# Mutating a minibinder against a Pirellulaceae receiver domain

The target, from a Pirellulaceae protein containing a response regulator receiver domain: MSSKFEVLSAEDDPDIQFAIEIVLTQAGYGVTKVSNGRELLHVAGATRPDMILLDLRMPIVSGQEALAILKEDVATESIPVVVLSASPGDCASMLDQGADFFFSKPFESQALLDAVDACKNKSDFH

The starting design, a 79-residue helical minibinder: MKISKEIFKKAREKADEIKDLEEFAKEIVKAILKKIPNITDEQLAEFKLTVYSAAMAAGKSQEEAMEIVEKGLEILKKQ

In silico complex, binder last:
């Protein structure tokens, strides 16, 4: 019996979060939803999801602050993180901080599925 | 160092040197294939996201980054 590929989606806009959940669930993925950076850090540490989908603009702890903490902590640093942003200017700094991939809002359903597939089949060489 | 970090760094180094989008795409794809010589269908999404992220990190517009991905896919299909 195989377990689902679990995506932790951090997004405070409930309409975007609902759309993300529908697309990913219909494709057969598990989705856990959080709406701020503090929840994200707690849930990521507690559940060790297979990937994190991270919106940068969130209350309490920003996505940028959360990314730094995730990548500094041995318990979560290996979890692939895909950053979503409406601002292309964020890309270089987020990748420097350890994001695995970056793509822009707004996005098509296929872009979201490609991001999950990229993380699921990621072939890091060492 | 992660392979994707090497690709993103290469893309930023080449951004000023190579202005033509097709030539830029060739350099990114060359760097990827050096590490992953045989891109499978299962790795295609990783390839597309790596190229897109690299172009964005290099300061390309969203439109330019999408074009670079398309050209990268064309180069890959020639393999």
């Amino acid at each position: 019996m195989s377990s689902k590929f679990e995506v932790l989606s951090a997004e405070d806009d409930p309409d975007i979060q609902f759309a993300i959940e529908i697309v990913l669930t219909q494709a057969g993925y598990g989705v856990t939803k959080v709406s701020n950076g503090r929840e994200l850090l707690h849930v990521a540490g507690a559940t060790r999801p297979d990937m994190i989908l991270l919106d940068l603009r969130m209350p309490i702890v920003s996505g940028q602050e959360a990314l730094a903490i995730l990548k500094e902590d041995v318990a979560t640093e290996s979890i692939p993180v895909v950053v979503l942003s409406a601002s292309p200017g964020d890309c270089a700094s987020m990748l420097d901080q350890g994001a695995d991939f970056f793509f822009s809002k707004p996005f098509e359903s296929q872009a979201l599925l490609d991001a999950v597939d990229a993380c699921k089949n990621k072939s890091d060489f060492h | 160092m992660k392979i994707s970090k090497e690709i993103f760094k290469k893309a930023r180094e080449k951004a000023d040197e190579i202005k033509d989008l097709e030539e830029f795409a060739k350099e990114i794809v060359k760097a990827i294939l050096k590490k992953i010589p045989n891109i499978t269908d299962e790795q295609l999404a990783e390839f597309k996201l790596t190229v897109y992220s690299a172009a964005m990190a290099a300061g390309k517009s969203q439109e330019e980054a999408m074009e670079i991905v398309e050209k990268g896919l064309e180069i890959l299909k020639k393999q």

The site centred on a target strand, F101 to S104, flanked by one helical stretch carrying A92, L95 and D96 and another carrying D114, A115 and A118. The binder laid its third helix across this surface, while its first helix reached target L95, D96 and, in the C-terminal tail, F125. The structures and the effect of each sequence change were computed, not measured. Each design was made from the best one so far, called the parent, and compared with it.

1. The first design combined F8Y, K35M and S53R. In the parent, binder F8 rested against target L95, K35 had no lasting partner on the target, and S53 hydrogen-bonded to the backbone of target F102. As a result of these mutations, predicted affinity fell sharply. The binder could no longer be placed reliably, so there were no new contacts to read. An arginine may have been too long for a position so close to the strand, but the three effects could not be separated.

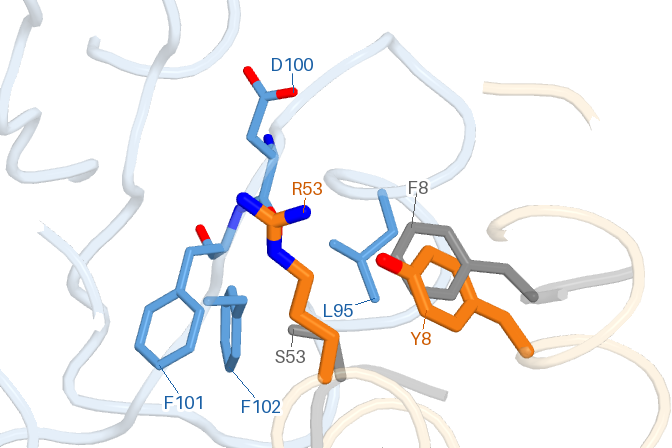
Binder S53R and F8Y near target L95, D100, F101 and F102, with old side chains in gray, new ones in orange and target residues in blue. Dashes in these pictures mark polar contacts in a single prediction; the text counts only contacts that most of the models share.

2. Next came F8I with A45L. Binder F8 had leaned on target L95, and A45, in the third helix, had sat against target D114, D117 and A118. The verdict on the pair was greatly reduced predicted binding, with no dependable model of the complex. Alanine lets helices approach closely, so leucine may have wedged them apart, although losing the ring at position 8 could also have mattered.

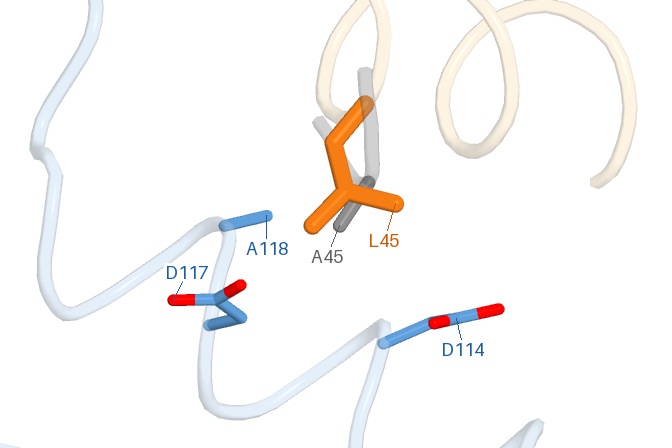
Binder A45L beside target D114, D117 and A118.

3. K35W changed a lysine in the binder's second helix that made no consistent contact with the target. Honestly, the mutant looked like a step backward in the prediction. The tryptophan found no regular partner either, and the one new contact lay elsewhere, between binder Q62 and target S104. The contacts did not explain the decline.

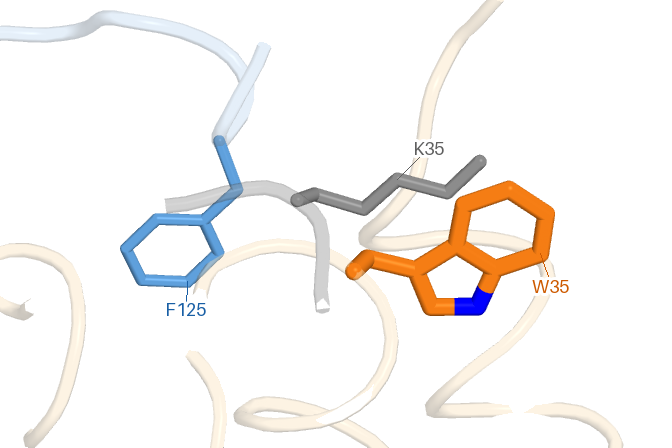
Binder K35W, shown with target F125.

4. This design carried R12H, E42M and T50K. Binder R12 had formed a salt bridge with target D96, whereas E42 and T50 had only grazed target N121 and F101, respectively. With these swapped in, the binder ended up far weaker in the prediction, and its position on the target was uncertain. Histidine, shorter and mostly neutral, would probably replace the salt bridge poorly, and a lysine near target F101 may have added to the cost. The starting design remained the parent.

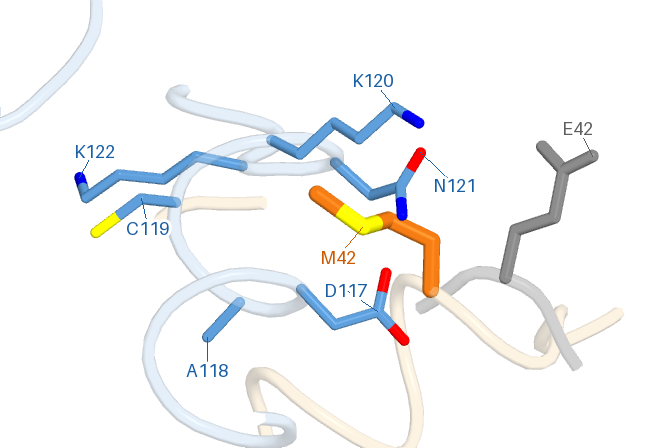
Binder E42M, laid onto the parent's pose, with target D117 through K122.

5. F8Y, A31S and S53T were made together. Binder F8 had touched target L95, A31 had no regular target contact, and S53 had bonded to the backbone of target F102. Grafting the three onto the parent improved its predicted grip, and this design became the new parent. Y8 kept the L95 contact and added a hydrogen bond to the backbone of target D100. T53 kept the F102 bond and also nestled against target L95 and F101, while S31 stayed out of contact. Elsewhere, binder Y52 gained a bond to the backbone of target S104, and L49 lost touch with target D114. Positions 8 and 53 plausibly helped by each adding a small group while preserving what was already there, but neither was isolated.

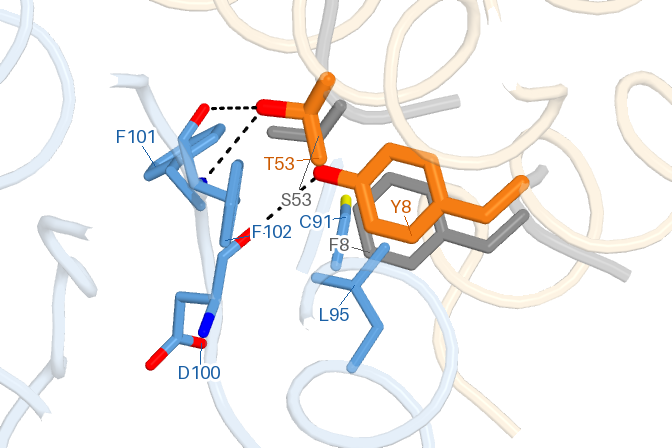
Binder S53T and F8Y among target C91, L95, D100, F101 and F102.

6. The next mutations were S4T, Y8K and M56F. Binder S4 had brushed target F125 and H126, Y8 had engaged target L95 and the D100 backbone, and M56 had lain against target P88, C91 and F102. As a result of the changes, computed affinity dropped steeply, and no trustworthy binding mode emerged. Lysine probably could not supply tyrosine's pairing of ring and hydroxyl, and a rigid phenylalanine may not have fitted where methionine could bend.

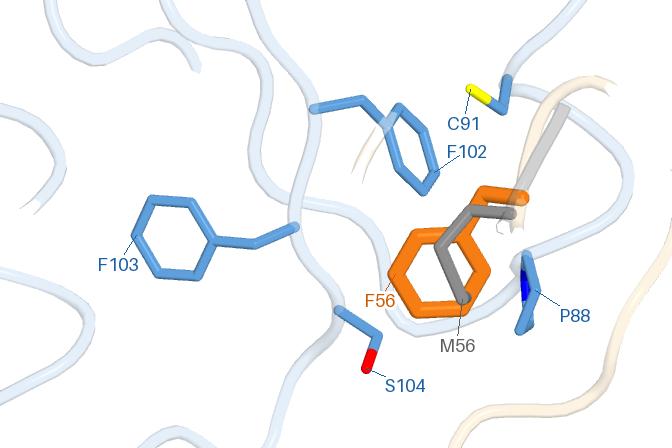
Binder M56F with target P88, C91 and F102 through S104.

7. L49F altered a leucine in the third helix that sat among target F101, A115 and A118. The verdict on L49F was reduced predicted binding. The ring kept F101 and A115 and reached target F103 and D114, but it gave up A118, and binder A45 lost its own contact with D114. New neighbours evidently did not guarantee a better fit. The broad, stiff ring may have disturbed how the helix was seated.

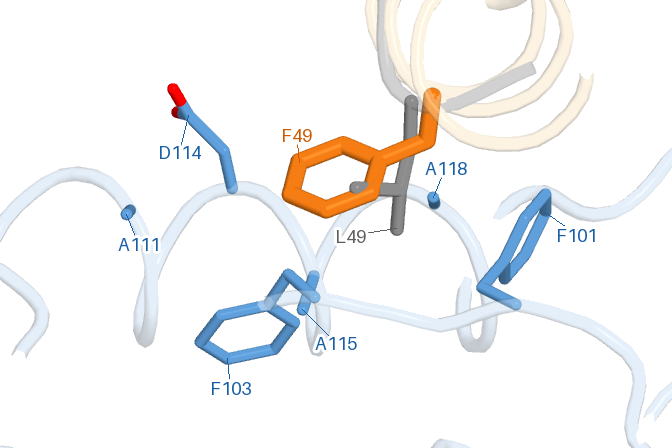
Binder L49F among target F101, F103, D114, A115 and A118.

8. R12K, E46K and L49K put lysines at three interface positions. Binder R12 had touched target A92 and paired with D96. E46 had lain against target A118 and F125 and hydrogen-bonded to S123, and L49 had contacted target F101, A115 and A118. With the lysines swapped in, the design ended up a much weaker predicted binder, lacking any well-defined placement. L49K was the likeliest culprit, since burying a charge among nonpolar side chains is costly, though it was not tested alone.

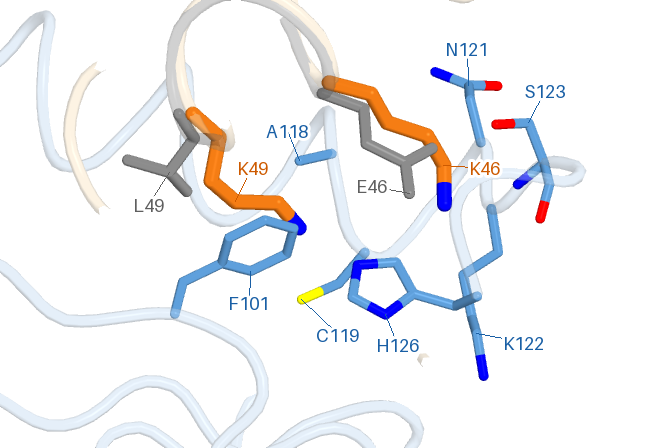
Binder L49K and E46K, laid onto the parent's pose, near target F101, A118, N121 and S123.

9. T53W replaced the threonine that touched target L95 and F101 and bonded to the F102 backbone. Grafting it onto the parent greatly loosened the modelled grip, leaving the arrangement of the complex unresolved. Tryptophan removed the hydroxyl and added a double ring where the binder helix ran close to the target strand. Both crowding and the lost bond probably counted against it.

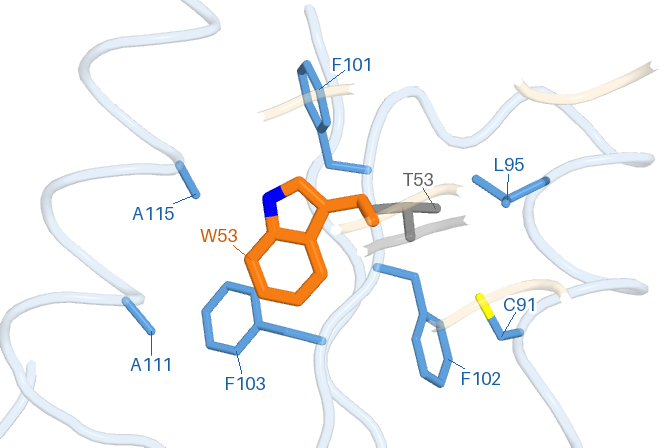
Binder T53W with target C91, L95, F101 through F103, A111 and A115.

10. T53A put a small side chain at the same position, again in place of the threonine that met target L95, F101 and the F102 backbone. As a result of T53A, expected affinity decreased severely, and the binder had no reliable position. Crowding could hardly explain this one. Serine and threonine both supported a complex, whereas the designs with alanine, tryptophan or arginine did not, which suggested that the position needed a short side chain with a hydroxyl for the strand backbone.

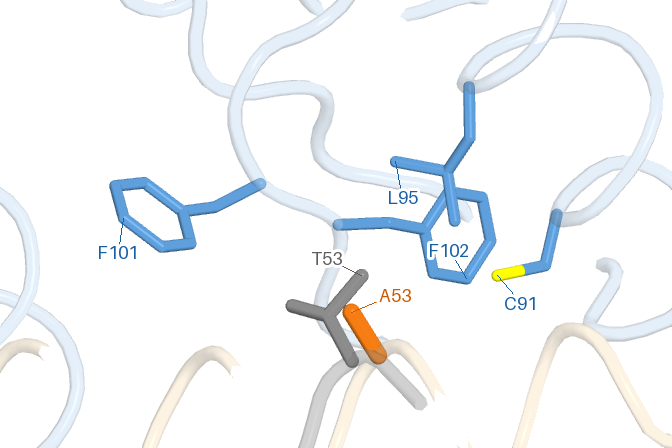
Binder T53A beside target C91, L95, F101 and F102.

11. E46M exchanged a glutamate that rested on target A118 and F125 and hydrogen-bonded to both the backbone and side chain of target S123. Honestly, the mutant looked like a wash in predicted binding, and the parent was kept. Methionine preserved the A118 and F125 contacts without the hydrogen bonds. Binder I32 and I39 also slipped off target F125, and Y52 lost its bond to the backbone of target S104. The bonds to S123 were apparently dispensable, or else a more hydrophobic side chain made up for them.

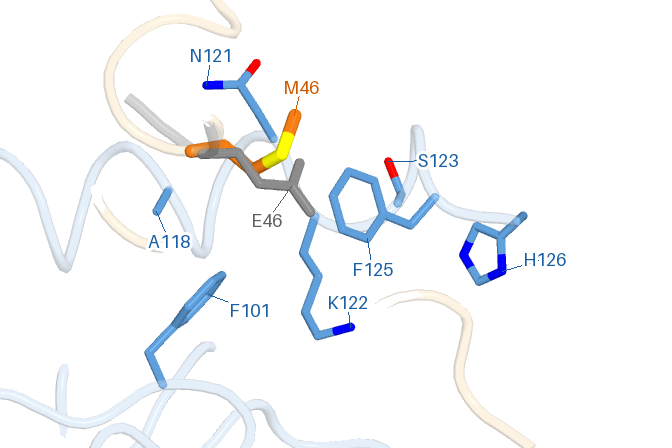
Binder E46M near target F101, A118, S123 and F125.

12. L49M returned to the leucine lodged against target F101, A115 and A118. The verdict on L49M was greatly improved predicted binding, and it was carried forward as the new parent. Methionine held all three contacts and added target D114, although the bond from binder Y52 to the backbone of target S104 was lost. Unlike phenylalanine, it reached D114 without giving up A118, and unlike lysine it carried no charge. An unbranched, flexible, nonpolar chain probably followed the groove between target strand and helix better than the others.

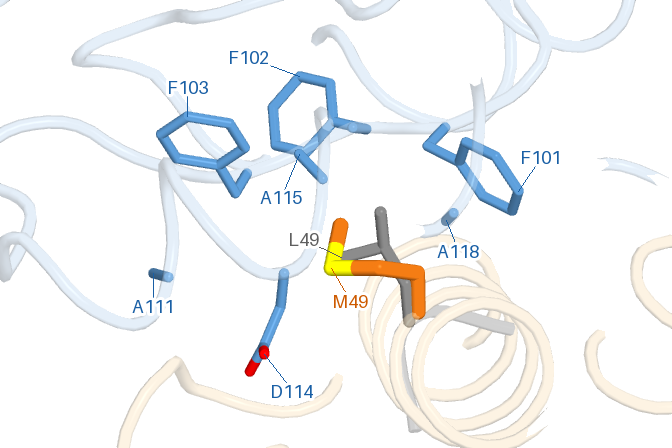
Binder L49M among target F101, F103, D114, A115 and A118.

13. R12N changed the first-helix arginine that lay against target A92 and formed a salt bridge with D96. With asparagine swapped in, the binder ended up far weaker by prediction. N12 made no sustained contact with the target, and binder I39 lost target F125. Asparagine was presumably too short to span the gap, and it had no charge to offer D96. This single mutation made a cleaner case for arginine than the earlier combinations containing R12H or R12K.

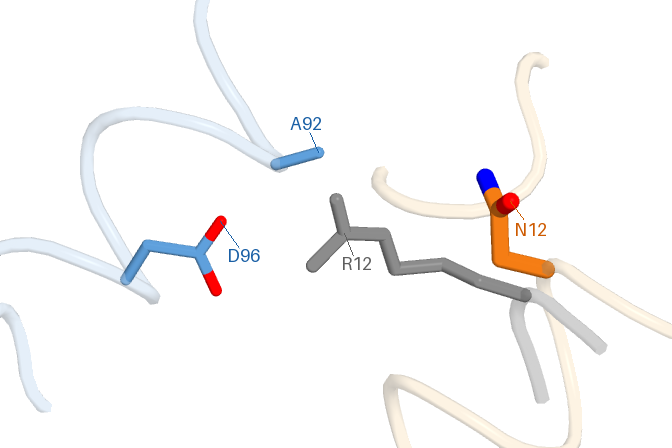
Binder R12N opposite target A92 and D96.

14. S4P was paired with E46R. Binder S4 had only skimmed target D124. E46 had touched target A118, K122 and F125 and bonded to S123 and the D124 backbone, with its negative charge close to that of D124. Grafting the pair onto the parent improved its computed grip, and this design took over as parent. P4 settled against target F101 and F125. R46 lay along target F101, A118, N121 and F125, hydrogen-bonding to the backbones of the last three. Binder M1 also picked up target P80, F101 and the D100 backbone, while A45 lost target A118 and Q62 lost a bond to target S104. Relief of charge repulsion may have helped, but E46M had removed that charge in an earlier parent without benefit. The new contacts seemed the better explanation, with the credit unresolved between the two mutations.

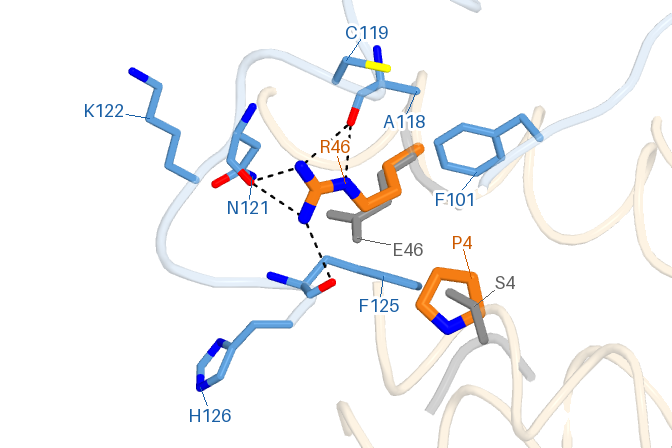
Binder E46R and S4P with target F101, A118, N121 and F125.

15. A45Q, Y52H and M56Q all lay in the third helix. Binder A45 had contacted target D114 and D117, Y52 had leaned on target F103, and M56 had covered target P88, C91 and F102. As a result of the three mutations, predicted affinity fell a long way. Q45 kept only D117, and H52 stayed on F103. Q56 lost P88 but hydrogen-bonded to target S104, as did binder Q62, while M1 came away from target P80, D100 and F101. The added polar bonds apparently did not repay the lost packing, though no one mutation could be blamed.

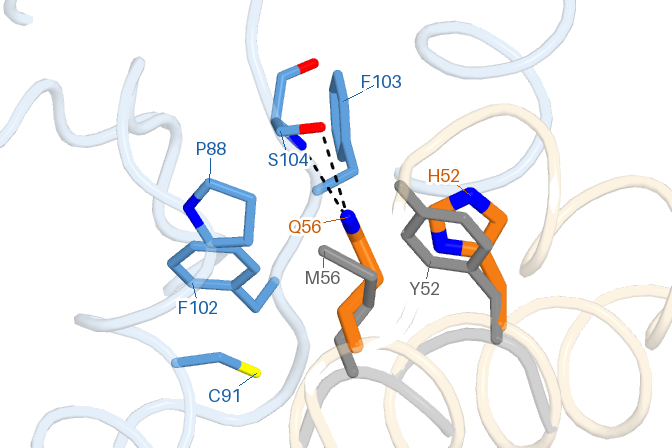
Binder M56Q and Y52H near target P88, C91 and F102 through S104.

16. M1I, K5P and Y8F changed the binder's N-terminal region. M1 had touched target P80, F101 and C119 and bonded through its backbone to D100. K5 had formed a salt bridge with target D100 and a bond to the G98 backbone, and Y8 had met target L95 and D100, bonding to the latter's backbone. Honestly, the mutant looked like a large step backward in the prediction. I1 kept P80 but bonded to target D124 instead, P5 made no stable contact, and F8 kept only L95. Binder I3 traded target H126 for F101, P4 lost F101, I39 lost F125, and binder K2 came near the like charge of target K71. All three mutated positions had let go of D100, which probably contributed to the loss.

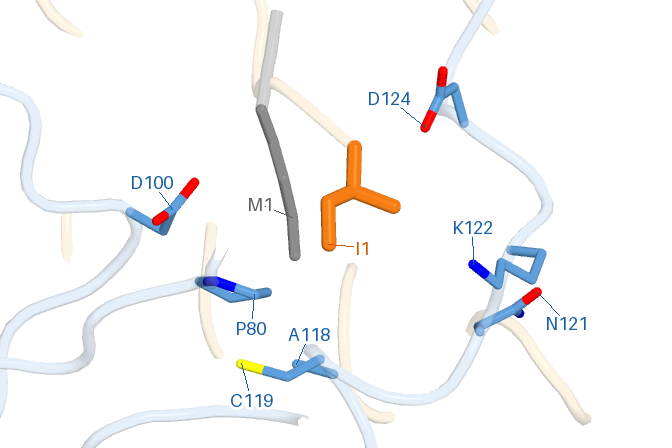
Binder M1I with target P80, D100, C119 and D124.

The best design overall was design 14, which carried S4P, F8Y, A31S, E46R, L49M and S53T. It was predicted to bind far better than the starting design, and its interface was modelled with confidence.

Its sequence: MKIPKEIYKKAREKADEIKDLEEFAKEIVKSILKKIPNITDEQLARFKMTVYTAAMAAGKSQEEAMEIVEKGLEILKKQ

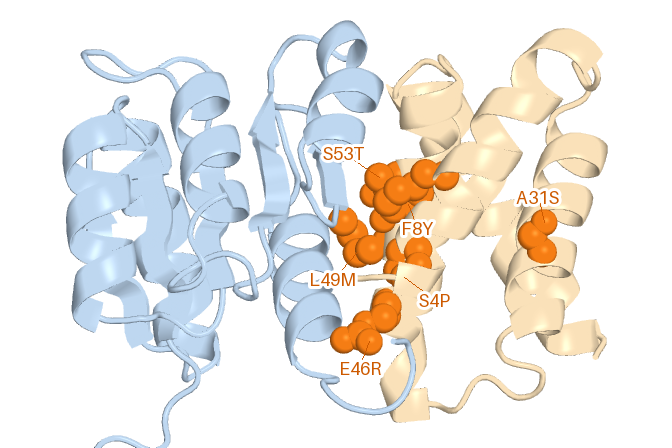
The whole final complex, with the target in pale blue, the binder in pale orange and side chains that differ from the start as orange spheres.

The predictions favored a binder whose third helix fitted closely along the target's F101 to S104 strand. The clearest preferences came from single mutations: a flexible, nonpolar methionine at binder position 49 for the groove lined by target F101, A115 and A118; a small hydroxyl-bearing residue such as threonine at 53 for the target F102 backbone; and a long, positive arginine at 12 for target D96. Combined mutations pointed less firmly to binder M1, K5 and Y8 around target D100, to P4 and R46 against target F101 and F125, and to keeping a small A45 and a nonpolar M56. The predictions argued against a rigid ring or, probably, a charge at 49, against added bulk or a missing hydroxyl at 53, against a short neutral residue at 12, and against trading the third helix's close packing for extra polar contacts.